The target was a 2OG-Fe(II) oxygenase superfamily domain containing protein from Neptunevirus.

Target sequence: MRESIWTHNVQQHHKLKKLVLKQIAEFGSNPFDKGADKICNTDYFLNKSPQEKPYAHTFFEYAYDMIDVIYNRYGISSLEITDIWFQQYVTGNTHAWHVHPQTSIGFIYFVELPDSDYSTQFYHVEQNAVIQPEVSEGQVLIFPGYYPHRSPLITSDCQKTIISGNISFNMTKSEVFDYE

Starting minibinder sequence: GKTKKELVREAADSIQDVMEEFLALSEGSDDPEAVEITYVKLMGMRGQIVWFRSHNDFRLLNRTLELVRASERIPADLKQKIVDIVDEFKRELQ

A model of the two together, with the target as the first chain:
């Protein structure tokens, strides 16, 4: 049985982390504070393509093997990275329940994760339960786009940094998500 | 006839309307966490409908519909609206 929410380990995470944090810092401070959401810094709303984001290029240079794993896991012939963005969270920050519209899968790379309790929570549709997969800094969570998820409230004096993205593909076989 | 993309958009938008109606009817609830989780279940259903742009398997949507039918928090008339939306969506895709 394959897990619907799974992880990929980024090779050379320590080196990648240093590079992408520097590149993220060059975006300046772009807080988002609306409704139930409070995020210290994000480029999600800056209307830039993945090709316009230096950290995205750097991430895929270090994590291109994740793409090979995705091809093999879902049995697909082509894919498109439709979005990529960063989010930084500090004390009092959170991101409410949401789904990734018009996407096949989402991914979340934990550039900085000071406590595993601050990792992503999911509503696992098939289990009818809220779950929080065990992850560590340097891992990527990969999940079906229809899974609602959220970033829990940061309650301690720390910073969480993620790089997230959406991947779209056309499945040529109807049973890619057969979770026997 | 309508394209698959148009059918998906219409069904997803219809489910979104029901989600907003549910939230409005649930304003001031004595159990806001249960309301939130119920809303999240509907969000998952909408997401599964959107997935039909690149997927053709009704099994996941059918499972979620069963969870909606079993919910004690969703008013009966909203349950019926959801069933009607999903049934029309399935019919139009065939």
């Amino acid at each position: 049985m394959r897990e619907s929410i799974w992880t990929h380990n980024v090779q050379q995470h320590h080196k990648l982390k240093k590079l992408v944090l520097k590149q993220i810092a060059e975006f300046g401070s772009n807080p988002f504070d609306k409704g139930a959401d409070k995020i210290c810094n994000t480029d999600y709303f800056l209307n830039k393509s993945p090709q316009e984001k230096p950290y995205a290029h750097t991430f895929f240079e270090y994590a291109y093997d994740m793409i090979d794993v995705i091809y093999n896991r879902y049995g697909i012939s082509s894919l498109e990275i439709t979005d990529i963005w960063f989010q930084q969270y500090v004390t009092g920050n959170t991101h409410a329940w949401h789904v990734h519209p018009q996407t096949s899968i989402g991914f979340i790379y934990f550039v900085e994760l000071p406590d595993s309790d601050y990792s992503t929570q999911f509503y696992h549709v098939e289990q009818n339960a809220v779950i929080q997969p065990e992850v560590s800094e340097g891992q990527v969570l990969i999940f079906p786009g229809y899974y609602p998820h959220r970033s829990p409230l940061i309650t301690s004096d720390c910073q969480k940094t993620i790089i997230s993205g959406n991947i779209s593909f056309n499945m040529t076989k109807s049973e890619v998500f057969d979770y026997e | 006839g309508k394209t698959k993309k148009e059918l998906v958009r219409e069904a997803a938008d219809s489910i979104q309307d029901v989600m907003e109606e549910f939230l409005a009817l649930s304003e001031g609830s004595d159990d806001p966490e249960a309301v939130e989780i119920t809303y999240v279940k509907l969000m998952g259903m909408r997401g599964q409908i959107v997935w039909f742009r690149s997927h053709n398997d009704f099994r996941l949507l059918n499972r979620t519909l069963e969870l909606v039918r079993a919910s004690e928090r969703i008013p009966a008339d909203l349950k019926q609206k959801i069933v009607d939306i999903v049934d029309e969506f399935k019919r139009e895709l065939q």

No experiments stand behind these structures or binding outcomes; all are computed predictions.

Round 1 made E36L and L67M in the binder. E36, on helix 2, lay against target W97, and L67, on helix 3, against target N128. Compared with the starting design, the pair produced looser predicted binding and was dropped. The variant could not be placed reliably on the target, and neither mutation could be singled out as the cause.

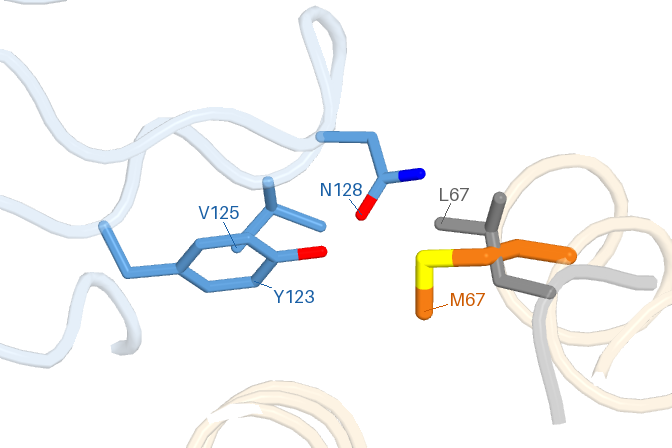
L67M beside target Y123, V125 and N128, with the old side chain in gray, the new one in orange and target residues in blue. In every panel, a dashed line is a polar contact in that particular model; a bond that most other predictions lack is treated as absent in the text.

Round 2 made E36P alone, replacing the glutamate next to target W97. In simulations of the complex, the variant was predicted to bind less favorably than the running best. Its placement was uncertain, but proline lacks a backbone amide hydrogen and may have disturbed helix 2, besides removing the glutamate's contact.

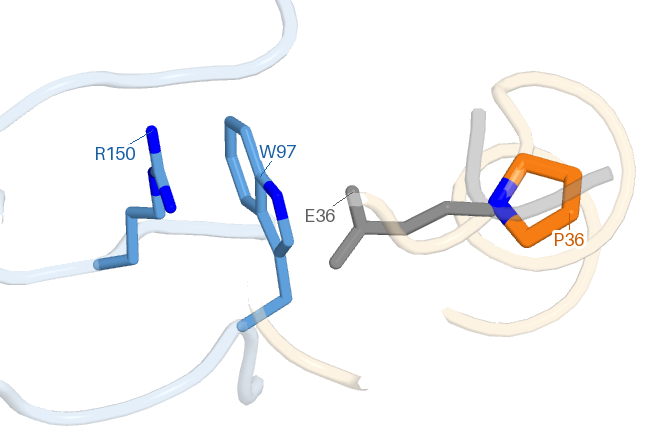
E36P near target W97 and R150.

Round 3 combined M43Y and L60F. Binder M43, on helix 2, touched target W97, H98, V99 and P148, while L60, on helix 3, met target E126 and Y146. Modeling suggested that the binder lost much of its affinity. No dependable complex emerged. Either rigid aromatic ring may have fitted poorly where a more flexible side chain had been.

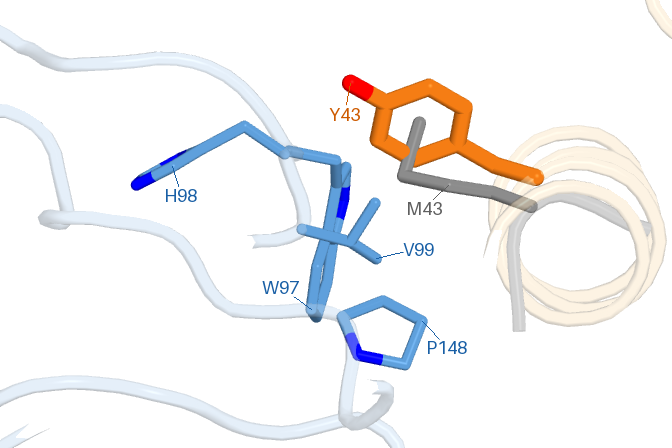
M43Y among target W97, H98, V99 and P148.

Round 4 made M43F alone, at the methionine contacting target W97, H98, V99 and P148. The binder was predicted to bind about equally well, and the mutation was not kept. Phenylalanine touched the same residues, suggesting that the site accepted a nonpolar ring. Binder E36 gained a hydrogen bond to target W97 and a salt bridge to target R150, and binder W51 reached target P101. Possibly offsetting this, W51 lost its hydrogen bonds to the target backbone at T103 and S104, and binder Q48 left target Y146.

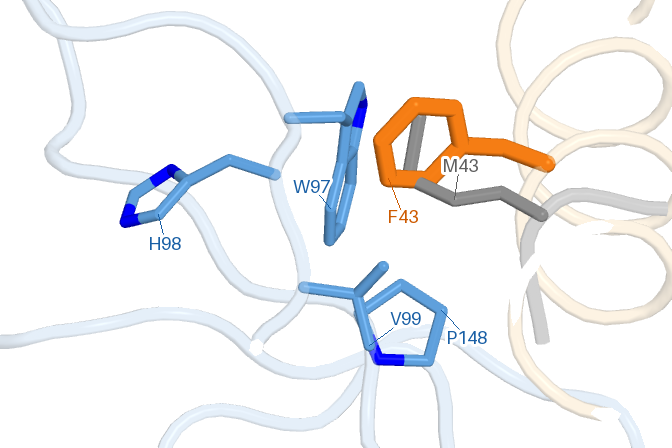
M43F among target W97, H98, V99 and P148.

Round 5 paired Q48N with R63G. Binder Q48, on helix 2, rested against target Y146, and R63, on helix 3, grazed target E126. Relative to the running best, the pair produced far looser computed binding. The new contacts could not be established. Asparagine may have been too short to reach the tyrosine, or glycine may have destabilized helix 3.

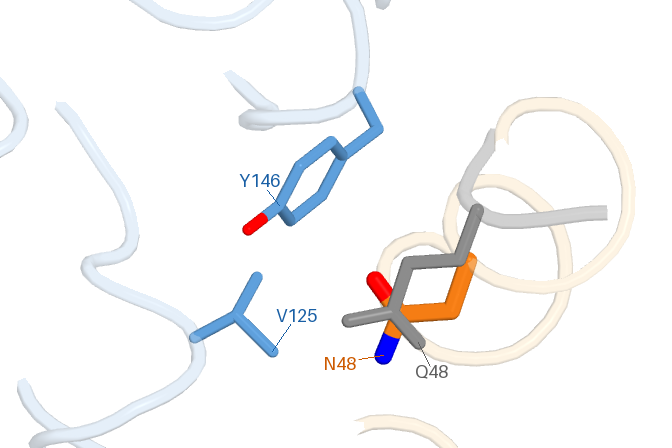
Q48N near target V125 and Y146.

Round 6 combined E36M and M43A. Both original residues touched target W97, and M43 also met target H98, V99 and P148. In simulations, the variant was predicted to bind far less favorably than the running best. It had no reliable orientation. Alanine probably left the methionine's space unfilled, although losing the glutamate may also have contributed.

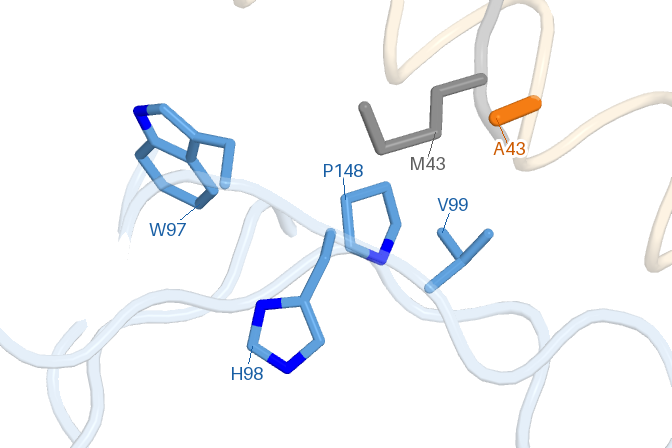
M43A among target W97, H98, V99 and P148.

Round 7 made V40D and R63H. Binder V40, on helix 2, sat against target W97, Y123 and P148, while R63 only brushed target E126. Modeling suggested a large loss of affinity. The complex was uncertain, but burying a charged aspartate among aromatic and proline rings was a plausible cost. The histidine's effect was not isolated.

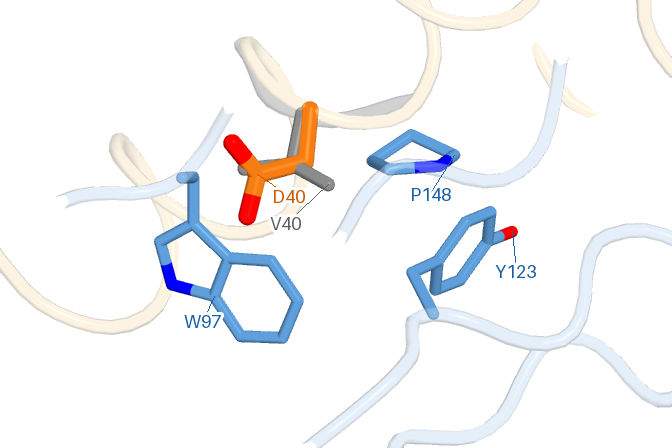
V40D near target W97, Y123 and P148, with the variant laid onto the earlier design's pose.

Round 8 made M43H, again replacing the methionine beside target W97, H98, V99 and P148. With this mutation, the binder was expected to bind worse. Histidine kept only the V99 contact, although binder R63 gained a hydrogen bond to the backbone of target E126. Since phenylalanine had been tolerated, the smaller, more polar ring probably covered this largely nonpolar patch less well.

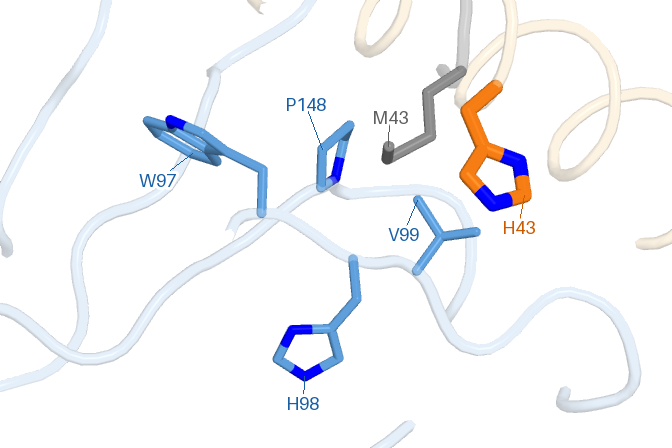
M43H among target W97, H98, V99 and P148.

Round 9 made E36W at the binder position adjoining target W97. Compared with the running best, still the starting design, it produced looser predicted binding. No trustworthy arrangement was found. The result suggested that aromatic bulk could not substitute for glutamate, which can accept a hydrogen bond from the target's tryptophan.

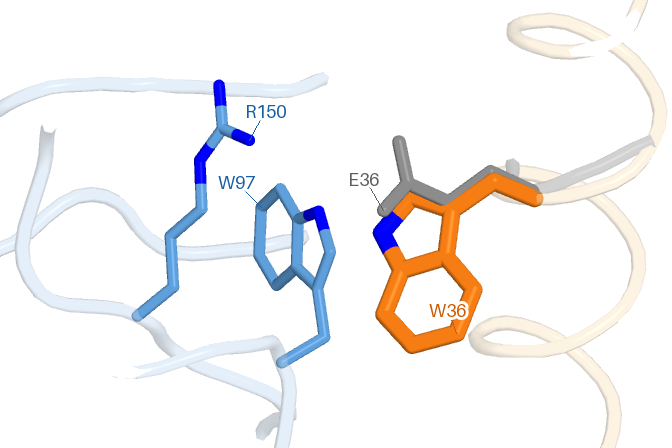
E36W near target W97 and R150, with the variant laid onto the earlier design's pose.

Round 10 combined K41R and Q48L on helix 2. Binder K41 touched target Y123 and hydrogen-bonded to target N128, and Q48 contacted target Y146. In simulations, the variant was predicted to bind more favorably, and it became the running best. Both new residues kept their predecessors' partners. Binder E36 gained a hydrogen bond to target W97 and binder R63 one to the target E126 backbone, while binder W51 lost its bond to the target S104 backbone. Leucine may have suited the face of Y146 better than an amide, and arginine's flat guanidinium may have suited Y123, but neither mutation was tested alone.

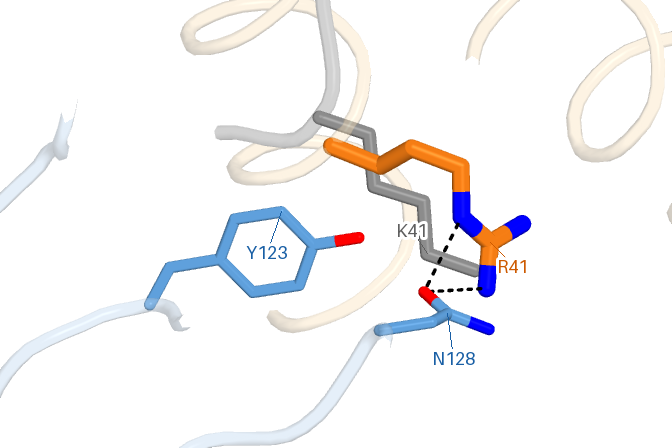
K41R beside target Y123 and N128.

Round 11 added V50L on helix 2, where valine touched target P101 and Q102 in the running best. Modeling suggested a large gain in affinity, and the mutation was carried forward. Leucine contacted only P101, while binder R53 now lay against Q102 and hydrogen-bonded to it. Binder W51 recovered its bond to the target S104 backbone, and binder R59 lost a salt bridge to target D178. The longer side chain may have fitted the proline better and helped its neighbors settle; leucine also favors helices more than valine does.

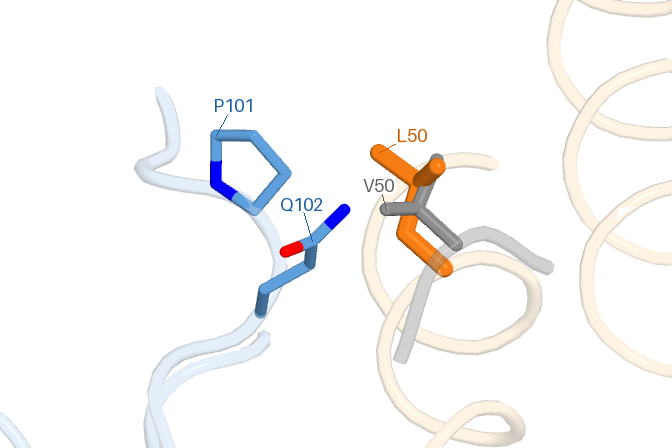
V50L beside target P101 and Q102.

Round 12 made M45L at a helix 2 position with no persistent target contact. The binder was predicted to bind about equally well, and M45 was retained. Leucine likewise made no lasting contact, which probably explained the neutral result.

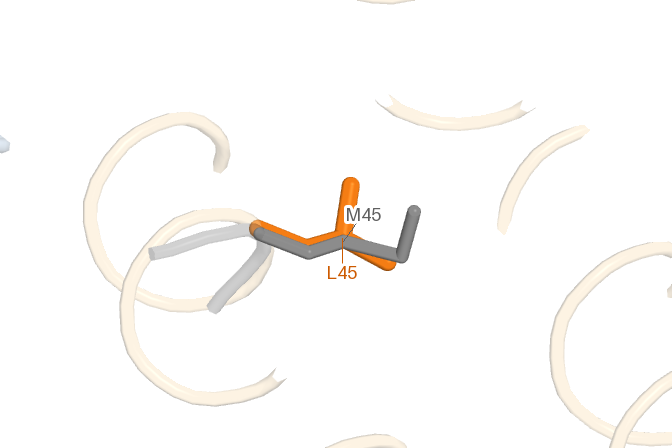
M45L, with no target residue close enough to be drawn.

Round 13 paired V8I with L50V. Binder V8, on helix 1, had no regular target partner, whereas L50 touched target P101. Against the running best, the pair produced looser computed binding. I8 stayed out of the interface, V50 contacted target P101 and Q102, and binder E36 lost its hydrogen bond to target W97. Given round 11, the return to valine was the likelier cause.

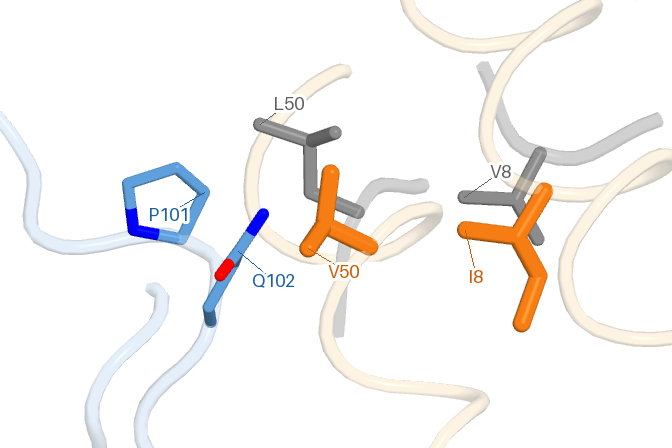
L50V and V8I, with target P101 and Q102.

Round 14 combined L50V, at the contact with target P101, and S71D, in a binder loop position without a stable target contact. In simulations, the variant was predicted to bind less favorably than the running best. D71 found no consistent partner, and V50 again met target P101 and Q102. Binder R53 lost its hold on Q102, and binder W51 its bond to the target S104 backbone. Rounds 13 and 14 lost different contacts, pointing to the leucine itself more than to any one neighboring hydrogen bond.

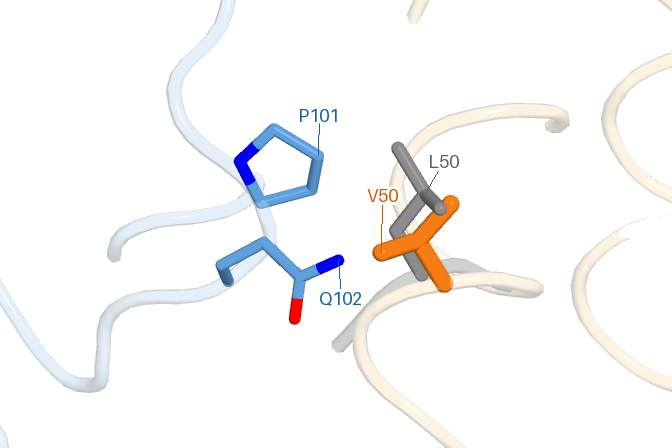
L50V beside target P101 and Q102.

Round 15 made V40M and G44W on helix 2. Binder V40 contacted target W97, Y123 and P148, and G44 lay just within reach of target V125, Y146 and P148. Modeling suggested that the binder lost a great deal of affinity. M40 met target W97, H98 and P148, W44 met target V125, Y146, Y147 and P148, and the binder shifted. Its I37 and R41 formed new interactions with target Y123, and its W51 settled against target S104. However, W51 left target F177 and binder R53 left target Q102. The tryptophan may have wedged the helix out of position, though methionine could have shared the blame.

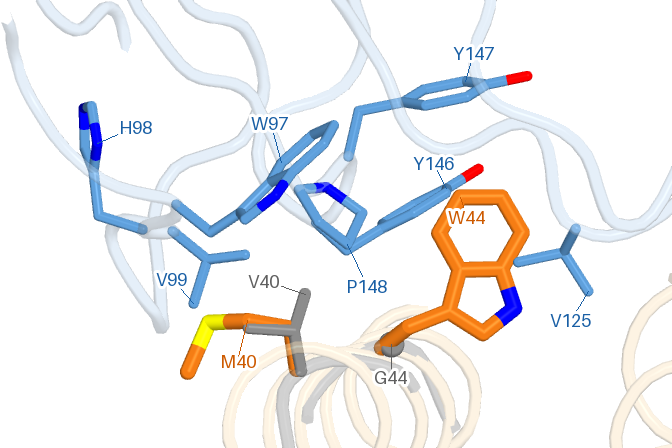
V40M and G44W among target W97, H98, V99, V125, Y146, Y147 and P148, with the old binder laid onto the new pose.

Round 16 combined E36H and L67Q. Binder E36 touched and hydrogen-bonded to target W97, and L67 lay against target N128. With these mutations, the binder was expected to bind far worse, and neither was kept. The new residues preserved those interactions, Q67 added a hydrogen bond to the target V125 backbone, and binder R41 added one to target Y123. The contacts therefore did not explain the loss.

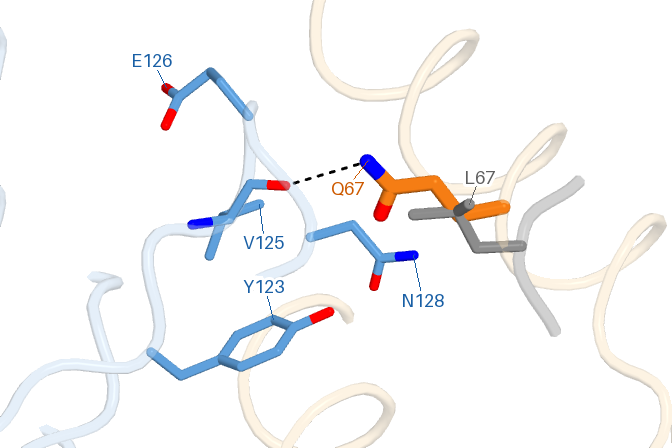
L67Q near target Y123, V125, E126 and N128.

The best design overall carried K41R, Q48L and V50L. It had a confidently modeled interface and was predicted to bind far better than the starting design.

Final sequence: GKTKKELVREAADSIQDVMEEFLALSEGSDDPEAVEITYVRLMGMRGLILWFRSHNDFRLLNRTLELVRASERIPADLKQKIVDIVDEFKRELQ

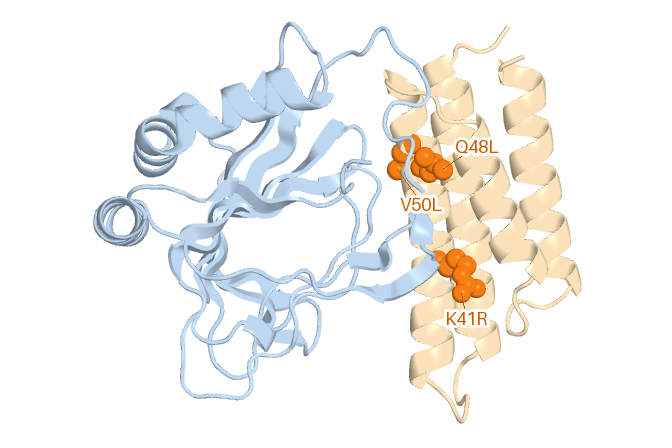
The whole final complex, with the target in pale blue, the binder in pale orange and the side chains changed by K41R, Q48L and V50L as orange spheres.

The predictions favored a binder whose helix 2 presented nonpolar side chains to the target's aromatic and proline rings. These were V40 against target W97, Y123 and P148, methionine or phenylalanine at 43 against target W97, H98 and P148, and L48 against target Y146. Leucine at 50, against target P101, gave the clearest single benefit. Binder W51, never varied, met target G145, Y146 and F177 and bonded to the target backbone at T103 and S104. Around this core, the favored design placed E36 at target W97, R41 at target Y123 and N128, R53 at target Q102, and H55 at target S104, F169 and M171. Helix 3 added L60 at target E126 and Y146, and L67 at target N128.

The predictions disfavored every replacement tried for binder E36, as well as histidine at 43 and valine at 50. On the weaker evidence of paired mutations, they also argued against a negative charge at 40, alanine or tyrosine at 43, bulk at 44 and glycine within helix 3. Extra contacts alone did not ensure better predicted binding.